Antibody Fv variants against an XRE family transcriptional regulator

The target was an XRE family transcriptional regulator from Gammaproteobacteria. Its site spanned helices bearing Lys36, Glu37, Thr38, Arg41, Asn44, Gln52, Arg53 and Gln56, and loops bearing Glu35, Ile47, Ser48 and Thr50.

Target: MNDREATRELGQAIARRRKEKGLTQAQVAEFMGIEKETVSRIENGAISPTLQRLKQFAEILDCSLSDLFRTEDDRSVALSQDLTEAIRSLSPEEQELVLHFVNEVVRVLNAKGRDQLEDELNREDRSG

Starting Fv: VH: EVKLHQSGAELVNPGASVKISCKAPGYSPTMPITEWVKQRPGHGLEWIGEIDLFDGQINYNEKFKDKATFTADTSSNTAYMQLSSLTSDDSAVYYCAKLAARYWGQGTTVTVSS VL: DIELTQSPSSMYASLGERVTITCKASQDVDDLLNWFQQKPGKSPKTLIYHADSLMDGVPSRFSGSGSGQDYSLIISSLEFEDMGIYYCLQAFGVPLTFGGGTKLELK

Here is the predicted structure of the unmutated complex.
């Protein structure tokens, strides 16, 4: 995957997460202290954000850095390859942060599975 | 009203360099990006590039990447553009701007002697 | 690069007349289009940002409209102080690009 494709995919992931959160580009720009036009150019792939800006996006969108690199096609293989490429230039401390976010995502998803099971059990009680 | 103050007019010899400054109010953390624009009669307006004072990220218009160099002093909220190897084609008015060109400086006229 | 084509390149208009200036982008610019005025020897003054948002202190006779690739600046009733050159600017892409300008003169 070339740099332009990676930049475009990252921008699309940011846009998807923003829309899922119900935020406008203007609202994200206000929280980040930048211009709406800059958020738009990051989302449309015209510019590549710095790691400092990516951390701001992750905070504002209430997601992990790994969420920003996830594709919709093949999550296990594509995520691993894209994540490796995306973090290659990061400091060791920043790479540890990404690993921490990955672990926390897995932990939350495992807890979410337990919550779904509890919801199923509660539904049976009400039915019964 | 945002007031952007640029350094004064420059009269320079061919082959020299000039450095133009653009100072914004110190209480403008929501406008970290400075745009640079060139205006010549007969050539319209041209975007030279931008610098983000928050993280130092620079985006040059490819046309100007070998001509312009951006720097900044974040403590004084001042952006700089250096123009190198000046020719008569570089004679122009140069503007800085903020918020994707919503706010403009007063302009700096650069005249390269023939 | 995204090209902006302004029309007309110049025009004459009478006081009180409704004036419309158009800007066509070579691709969708997602309303990230500004209009600014420049008088001879003066720096630009932005009138409209984000296609239709009026800058503070700009008279309400100015308005912007459009979406996608097609945008317009409208002066509902022309005043003497409105003479000058009008430009559009898109900030959707890199590089940022400008229209060729529309010179507005009193008839």
């Amino acid at each position: 995957m070339n740099d332009r494709e990676a930049t475009r995919e990252l921008g699309q992931a940011i846009a998807r997460r923003r829309k899922e959160k119900g935020l406008t580009q203007a609202q994200v720009a206000e929280f980040m202290g930048i211009e709406k036009e800059t958020v738009s150019r990051i989302e449309n792939g015209a510019i590549s954000p710095t790691l400092q800006r990516l951390k701001q996006f992750a905070e504002i969108l209430d997601c992990s850095l790994s969420d920003l690199f996830r594709t919709e096609d093949d999550r296990s293989v594509a995520l691993s390859q894209d994540l490796t490429e995306a973090i290659r230039s990061l400091s060791p401390e920043e790479q540890e942060l990404v690993l921490h976010f990955v672990n926390e995502v897995v932990r939350v998803l495992n807890a979410k599975g337990r919550d779904q099971l509890e919801d199923e059990l509660n539904r049976e009680d009400r039915s019964g | 009203e945002v007031k952007l103050h640029q350094s004064g007019a420059e009269l320079v010899n061919p082959g020299a360099s000039v450095k133009i400054s653009c100072k914004a109010p110190g209480y403008s953390p929501t406008m970290p990006i400075t745009e640079w624009v060139k205006q010549r009669p007969g050539h319209g307006l041209e975007w030279i590039g931008e610098i983000d004072l928050f993280d130092g990220q620079i985006n040059y218009n490819e046309k100007f990447k070998d001509k312009a160099t951006f720097t900044a002093d974040t403590s004084s909220n001042t952006a700089y553009m250096q123009l190198s190897s000046l020719t008569s084609d570089d004679s122009a008015v140069y503007y800085c701007a903020k918020l994707a060109a919503r706010y403009w400086g007063q302009g700096t006229t650069v005249t390269v002697s023939s | 690069d995204i090209e902006l084509t302004q029309s007309p390149s110049s025009m004459y208009a009478s006081l009180g007349e409704r004036v419309t200036i158009t800007c066509k982008a070579s691709q969708d610019v997602d309303d990230l289009l500004n209009w600014f005025q420049q008088k001879p020897g003066k720096s630009p003054k932005t009138l409209i940002y984000h296609a239709d948002s009026l800058m503070d202190g700009v008279p309400s006779r100015f308005s912007g409209s459009g979406s996608g690739q097609d945008y317009s600046l409208i002066i509902s009733s022309l005043e003497f102080e409105d003479m000058g050159i009008y430009y559009c600017l898109q900030a959707f892409g890199v590089p940022l690009t400008f229209g060729g300008g529309t010179k507005l003169e009193l008839k």

Structures and binding changes alike came from a model's predictions, not from measurement. Numbering is sequential along each chain. Binder residues are marked VH or VL, and all others are the target's. Each variant was built on and compared with the incumbent, the best design up to then.

1. The first variant had glutamate in place of VH Arg102, which formed a salt bridge with Glu37, and asparagine in place of VL Leu32, which lay against Lys36 and Glu37. Predicted binding was far weaker. No reliable pose emerged. Putting an acid near Glu37 and removing nonpolar cover could both have hurt.

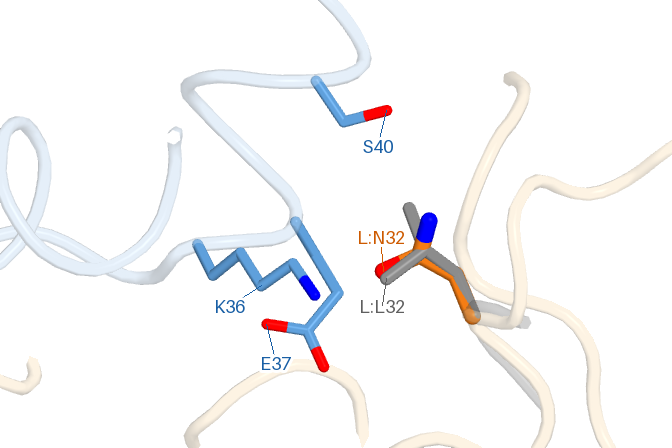
Asparagine in place of VL Leu32, overlaid on the earlier pose by Lys36, Glu37 and Ser40 (old side chain gray, new orange, target blue). The close-ups each come from a single predicted structure, whose polar contacts are dashed; only those that persist from model to model count as bonds in the text.

2. Alanine went in place of VH Leu99, which packed against Glu35, and isoleucine in place of VL Val94, which grazed Arg41, Ala46 and Ile47. Computed binding went up, making this the incumbent. VL Ile94 settled against Arg41 and Ile47, its extra carbon perhaps filling a gap. VH Ala99 only brushed Glu35, and VH Arg102 lost its bridge to Glu37.

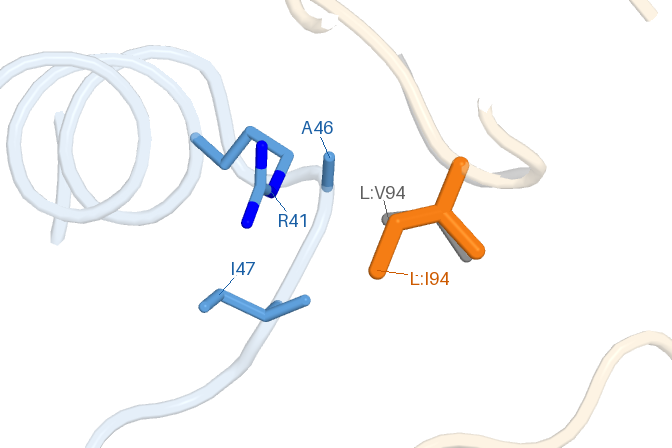
Isoleucine in place of VL Val94, with Arg41, Ala46 and Ile47.

3. Next came serine in place of VH Ala99, at the edge of Glu35, and threonine in place of VL Ala91, which touched Glu37 and hydrogen-bonded to Arg41 through its backbone. This was a poorer predicted binder. The new hydroxyls bonded to Glu35 and Glu37 respectively, but packing was lost at Ile34, Glu35 and Asn44. The added bonds apparently did not repay the looser fit.

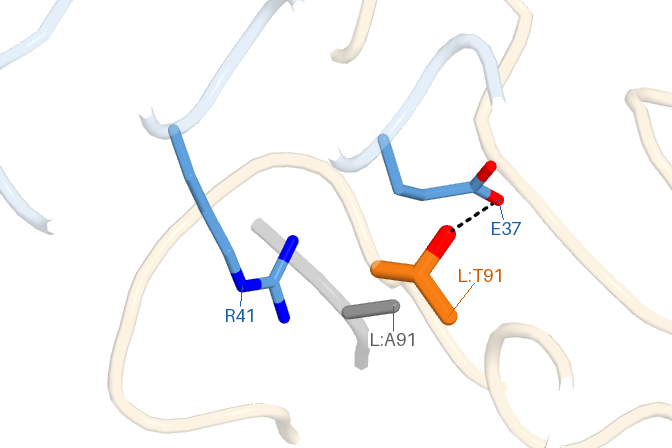
Threonine in place of VL Ala91, with Glu37 and Arg41.

4. Arginine went in place of both VH Thr30 and VH Met31, which skimmed the loop from Gly33 to Glu35. The pair was predicted to be neutral, so the incumbent stayed. VH Arg30 formed a salt bridge with Glu30, while VH Arg31 remained peripheral. A bridge at the rim, probably exposed to water, may be worth little.

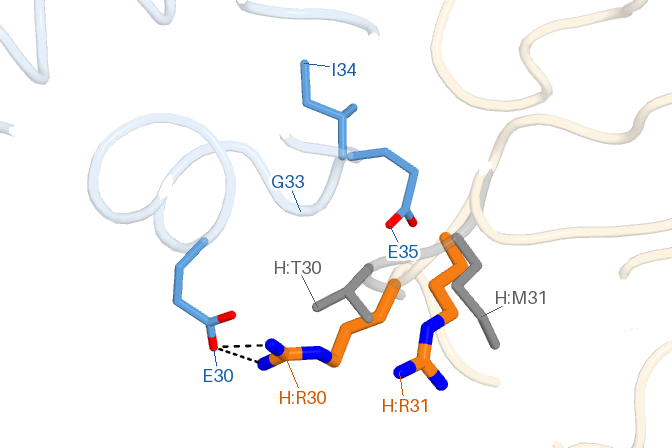
Arginines in place of VH Thr30 and Met31, with Glu30, Gly33, Ile34 and Glu35.

5. This variant had histidine in place of VH Asp55, which hydrogen-bonded to Thr50, touched Gln52 and paired with Arg53, and arginine in place of VL Ala91, beside Glu37 and Arg41. Computed binding went down sharply, and the complex could not be placed with confidence. Histidine gave up the charge that matched Arg53, and arginine may have crowded and repelled Arg41.

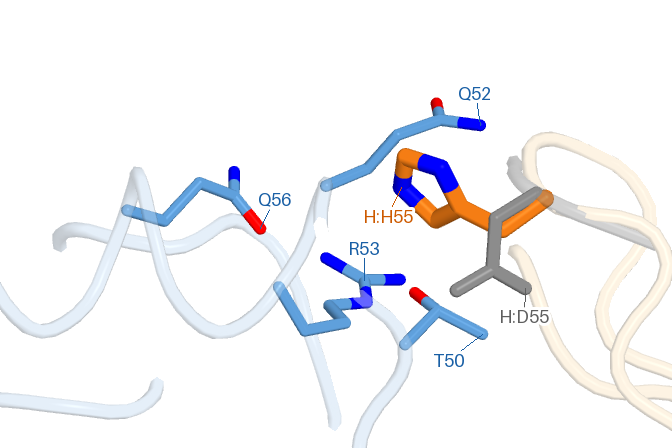
Histidine in place of VH Asp55, overlaid on the earlier pose by Thr50, Gln52, Arg53 and Gln56.

6. Aspartate went in place of VH Met31, which grazed Gly33 and Glu35, and tyrosine in place of VL Phe92, which rested on Asn44. Predicted binding was stronger, and both replacements were carried forward. VL Tyr92 kept the packing and made a backbone hydrogen bond to Asn44, while VH Arg102 paired with Glu35. VH Asp31 sat near the like-charged Glu35, and VH Asp55 lost its bridge to Arg53, so the contacts only partly explained the gain.

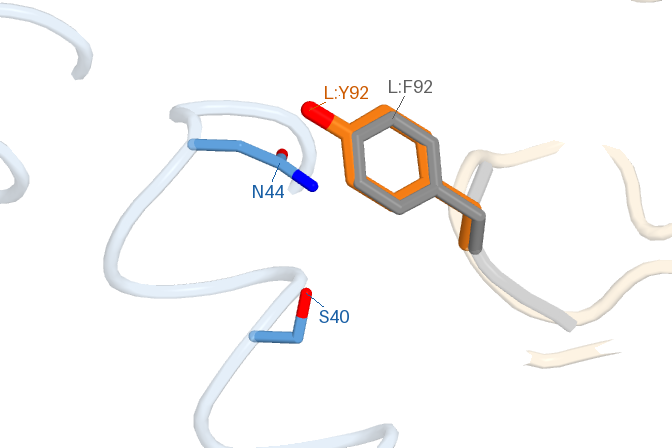
Tyrosine in place of VL Phe92, with Ser40 and Asn44.

7. The replacements were histidine in place of VH Phe54, which lay across Gln52, Arg53 and Gln56, and methionine in place of VL Tyr92, the partner of Asn44. They were predicted to diminish binding greatly. VH His54 made no lasting contact, and VL Met92 left Asn44 for a backbone bond to Ser40. Broad aromatic rings probably covered these polar side chains better.

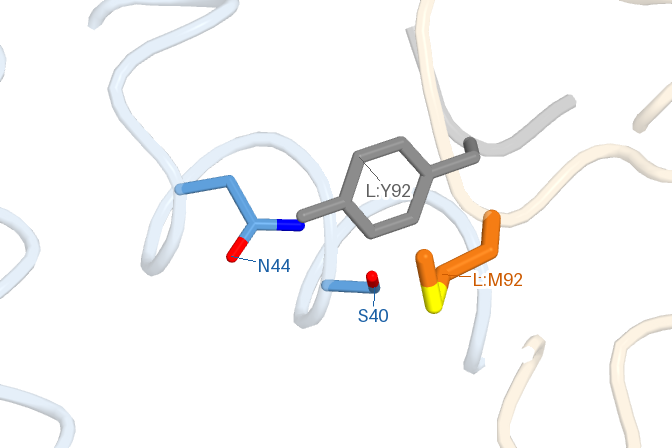
Methionine in place of VL Tyr92, with Ser40 and Asn44.

8. Aspartate went in place of VH Gln57, which bonded to the Ser48 backbone and touched Thr50, and isoleucine in place of VL Ala91, next to Glu37 and Arg41. The result was a much poorer predicted binder, with no dependable pose. Aspartate may have been too short to reach Ser48, and the branched isoleucine too bulky.

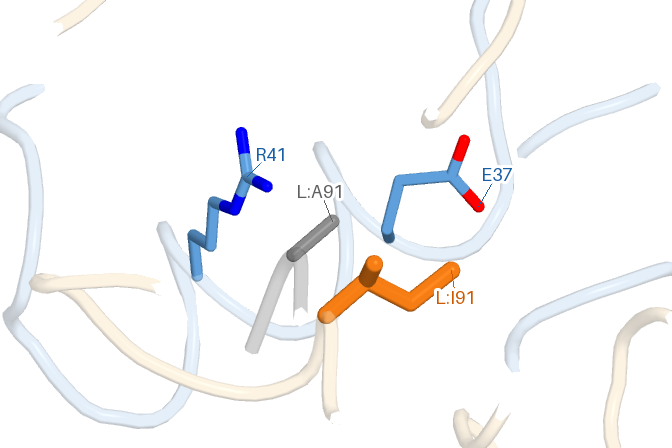
Isoleucine in place of VL Ala91, with Glu37 and Arg41.

9. Here alanine stood in place of VH Asp31, near Glu35, and glycine in place of VH Asp55, which held Thr50 and Gln52. Computed binding fell steeply. VH Ala31 hardly met Glu35, VH Gly55 lost contact, and the pose shifted, breaking the bridge from VH Asp52 to Arg53. Any relief of repulsion at Glu35 seemed to be outweighed by the loss of the Thr50 anchor.

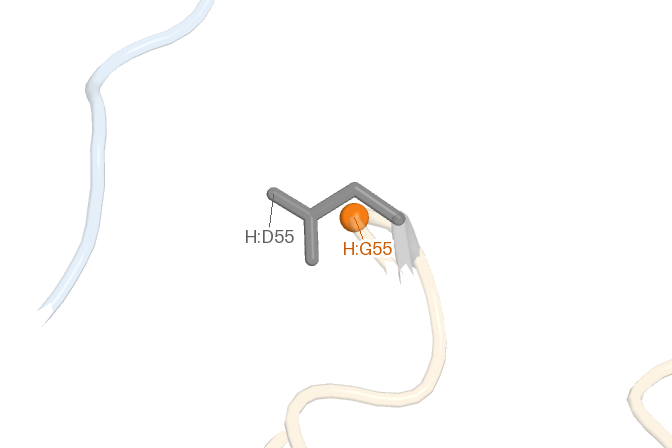
Glycine in place of VH Asp55, with the old binder overlaid on the new pose and no target residue near enough to draw.

10. Tyrosine went in place of VH Asp52, the salt-bridge partner of Arg53, and glutamate in place of VH Phe54, which covered Gln52, Arg53 and Gln56. The change was predicted to be deleterious. In a shifted pose, VH Tyr52 leaned on Ile47, and VH Glu54 touched Thr50 and paired with Arg53. Relocating the acid apparently could not make up for the lost ring contacts and the broken bond from VH Asp55 to Thr50.

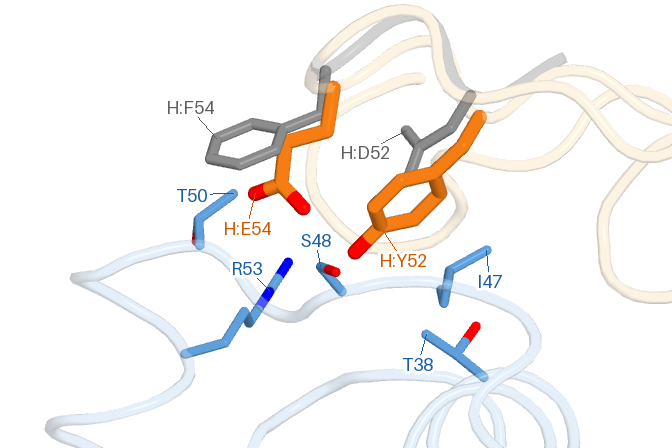
Tyrosine and glutamate in place of VH Asp52 and Phe54, with the old binder overlaid on the new pose by Thr38, Ile47, Ser48, Thr50 and Arg53.

11. This variant carried glutamine in place of VH Asp52, which paired with Arg53, and glutamate in place of VH Asp55, which bonded to Thr50. Predicted binding was much weaker. VH Gln52 met Ile47 instead of Arg53, and VH Glu55 touched Thr50 without bonding to it. Side-chain length, and not just charge, seemed to matter here.

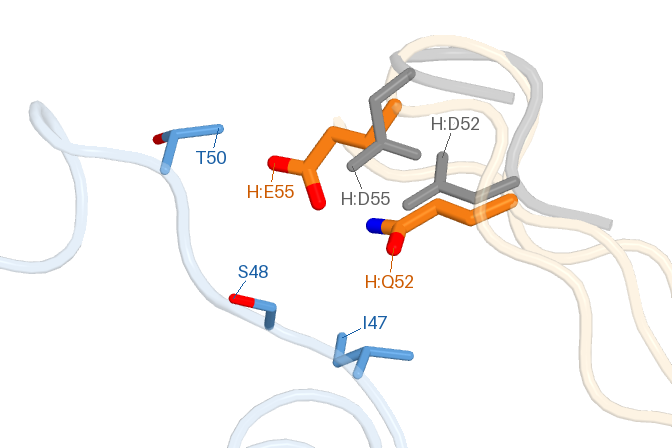
Glutamine and glutamate in place of VH Asp52 and Asp55, with the old binder overlaid on the new pose by Ile47, Ser48 and Thr50.

12. Tyrosine went in place of VH Asp31, near Glu35, and serine in place of VH Ala100, which lay against Glu35 and Glu37. Computed binding hardly moved, and neither was kept. VH Tyr31 packed on Glu35, VH Ser100 retained only Glu37, and VH Arg102 lost its bridge to Glu35. Gains and losses may have cancelled.

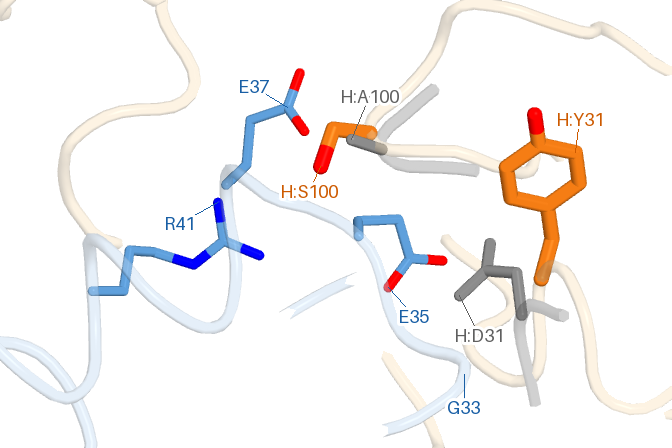
Tyrosine and serine in place of VH Asp31 and Ala100, with Gly33, Glu35, Glu37 and Arg41.

13. Glycine went in place of VL Leu32, which covered Lys36 and Glu37, and lysine in place of VL His50, which touched Lys36 and hydrogen-bonded to Glu37. The pair was predicted to be strongly deleterious. VL Gly32 lost contact, and VL Lys50 touched both residues but formed no hydrogen bond or salt bridge. As in variant 1, removing the leucine probably uncovered their aliphatic stems.

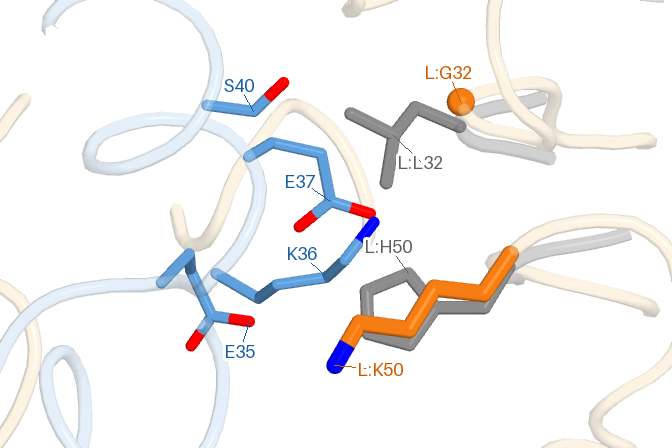
Glycine and lysine in place of VL Leu32 and His50, with Glu35, Lys36, Glu37 and Ser40.

14. The next variant had asparagine in place of VH Asp55, which held Thr50 and Gln52, and leucine in place of VL Tyr92, which held Asn44. Computed binding went far down. VH Asn55 merely brushed Ser48, and VL Leu92 bonded through its backbone to Ser40, as methionine had. Matching aspartate's shape or tyrosine's hydrophobic bulk was seemingly insufficient, though the two effects could not be separated.

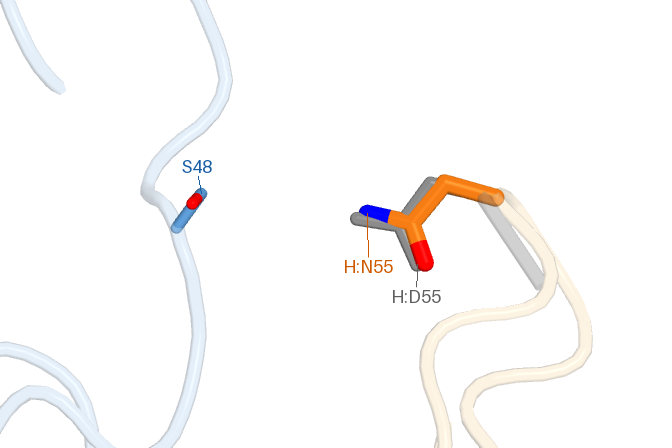
Asparagine in place of VH Asp55, with the old binder overlaid on the new pose by Ser48.

15. Proline went in place of VH Asp55, bonded to Thr50, and leucine in place of VH Ala100, against Glu35 and Glu37. This made a far poorer predicted binder. No trustworthy pose was found. Proline removed the carboxylate and may have distorted CDR-H2, while leucine may not have fitted beside the glutamates.

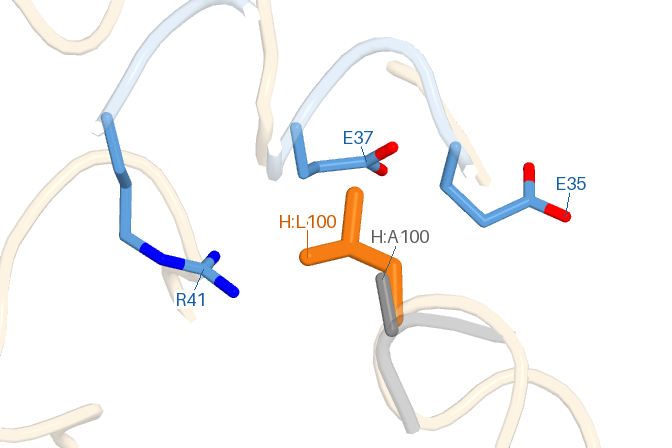
Leucine in place of VH Ala100, overlaid on the earlier pose by Glu35, Glu37 and Arg41.

16. Tryptophan went in place of VH Phe54, which lay on Gln52, Arg53 and Gln56, and glycine in place of VL Ala91, which touched Glu37 and bonded to Arg41. Together they were predicted to boost binding, giving a new incumbent. VH Trp54 covered the same residues, VL Gly91 gave up Glu37 but kept the backbone bond, and VH Asp55 regained its bridge to Arg53. The broader ring, the extra room near Arg41, or both may have improved the fit.

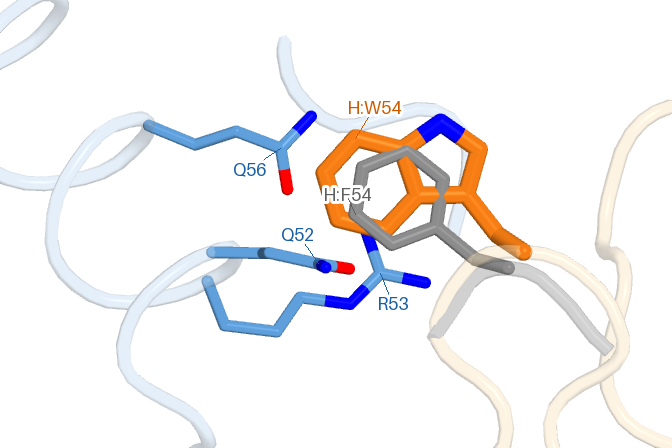
Tryptophan in place of VH Phe54, with Gln52, Arg53 and Gln56.

17. Isoleucine went in place of VH Pro29, which had no stable contact, and asparagine in place of VL Gly93, which grazed Arg41. Predicted binding was essentially unchanged, and the incumbent stood. VH Ile29 remained off the target and VL Asn93 only skimmed Arg41 and Ala46, suggesting that both positions were marginal.

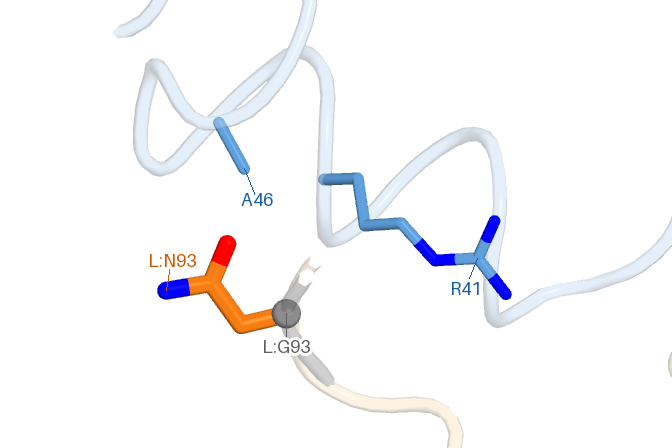
Asparagine in place of VL Gly93, with Arg41 and Ala46.

Variant 16 was the best overall, a far better predicted binder than the start, with a confidently modelled interface. It had gained VH Asp31, Trp54 and Ala99, and VL Gly91, Tyr92 and Ile94.

Final Fv: VH: EVKLHQSGAELVNPGASVKISCKAPGYSPTDPITEWVKQRPGHGLEWIGEIDLWDGQINYNEKFKDKATFTADTSSNTAYMQLSSLTSDDSAVYYCAKAAARYWGQGTTVTVSS VL: DIELTQSPSSMYASLGERVTITCKASQDVDDLLNWFQQKPGKSPKTLIYHADSLMDGVPSRFSGSGSGQDYSLIISSLEFEDMGIYYCLQGYGIPLTFGGGTKLELK

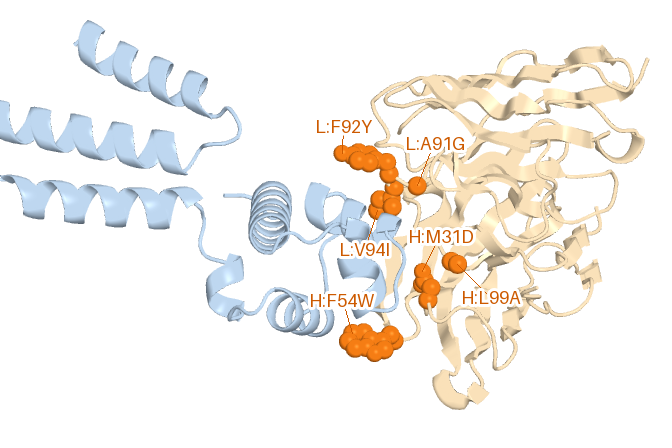
The final complex, with the target pale blue, the binder pale orange and side chains that differ from the start as orange spheres.

Replacements always came in pairs, so single-position preferences are inferred. In CDR-H2, the predictions favored short acids at VH 52 and 55 facing Arg53 and Thr50, a large aromatic at VH 54 over Gln52, Arg53 and Gln56, and glutamine at VH 57 reaching Ser48. VH Glu50, never varied, paired with Arg41. In CDR-L3, they favored a minimal side chain at VL 91, an aromatic at VL 92 against Asn44, and isoleucine at VL 94 against Ile47. Around Glu35, Lys36 and Glu37, they favored small residues at VH 99 and 100, with VH Arg102, VL Leu32 and VL His50 retained.

The predictions argued against replacing VH Asp55, even conservatively, enlarging VL 91, or trading established packing for extra polar bonds. Rim positions such as VH 29, VH 30 and VL 93 offered little.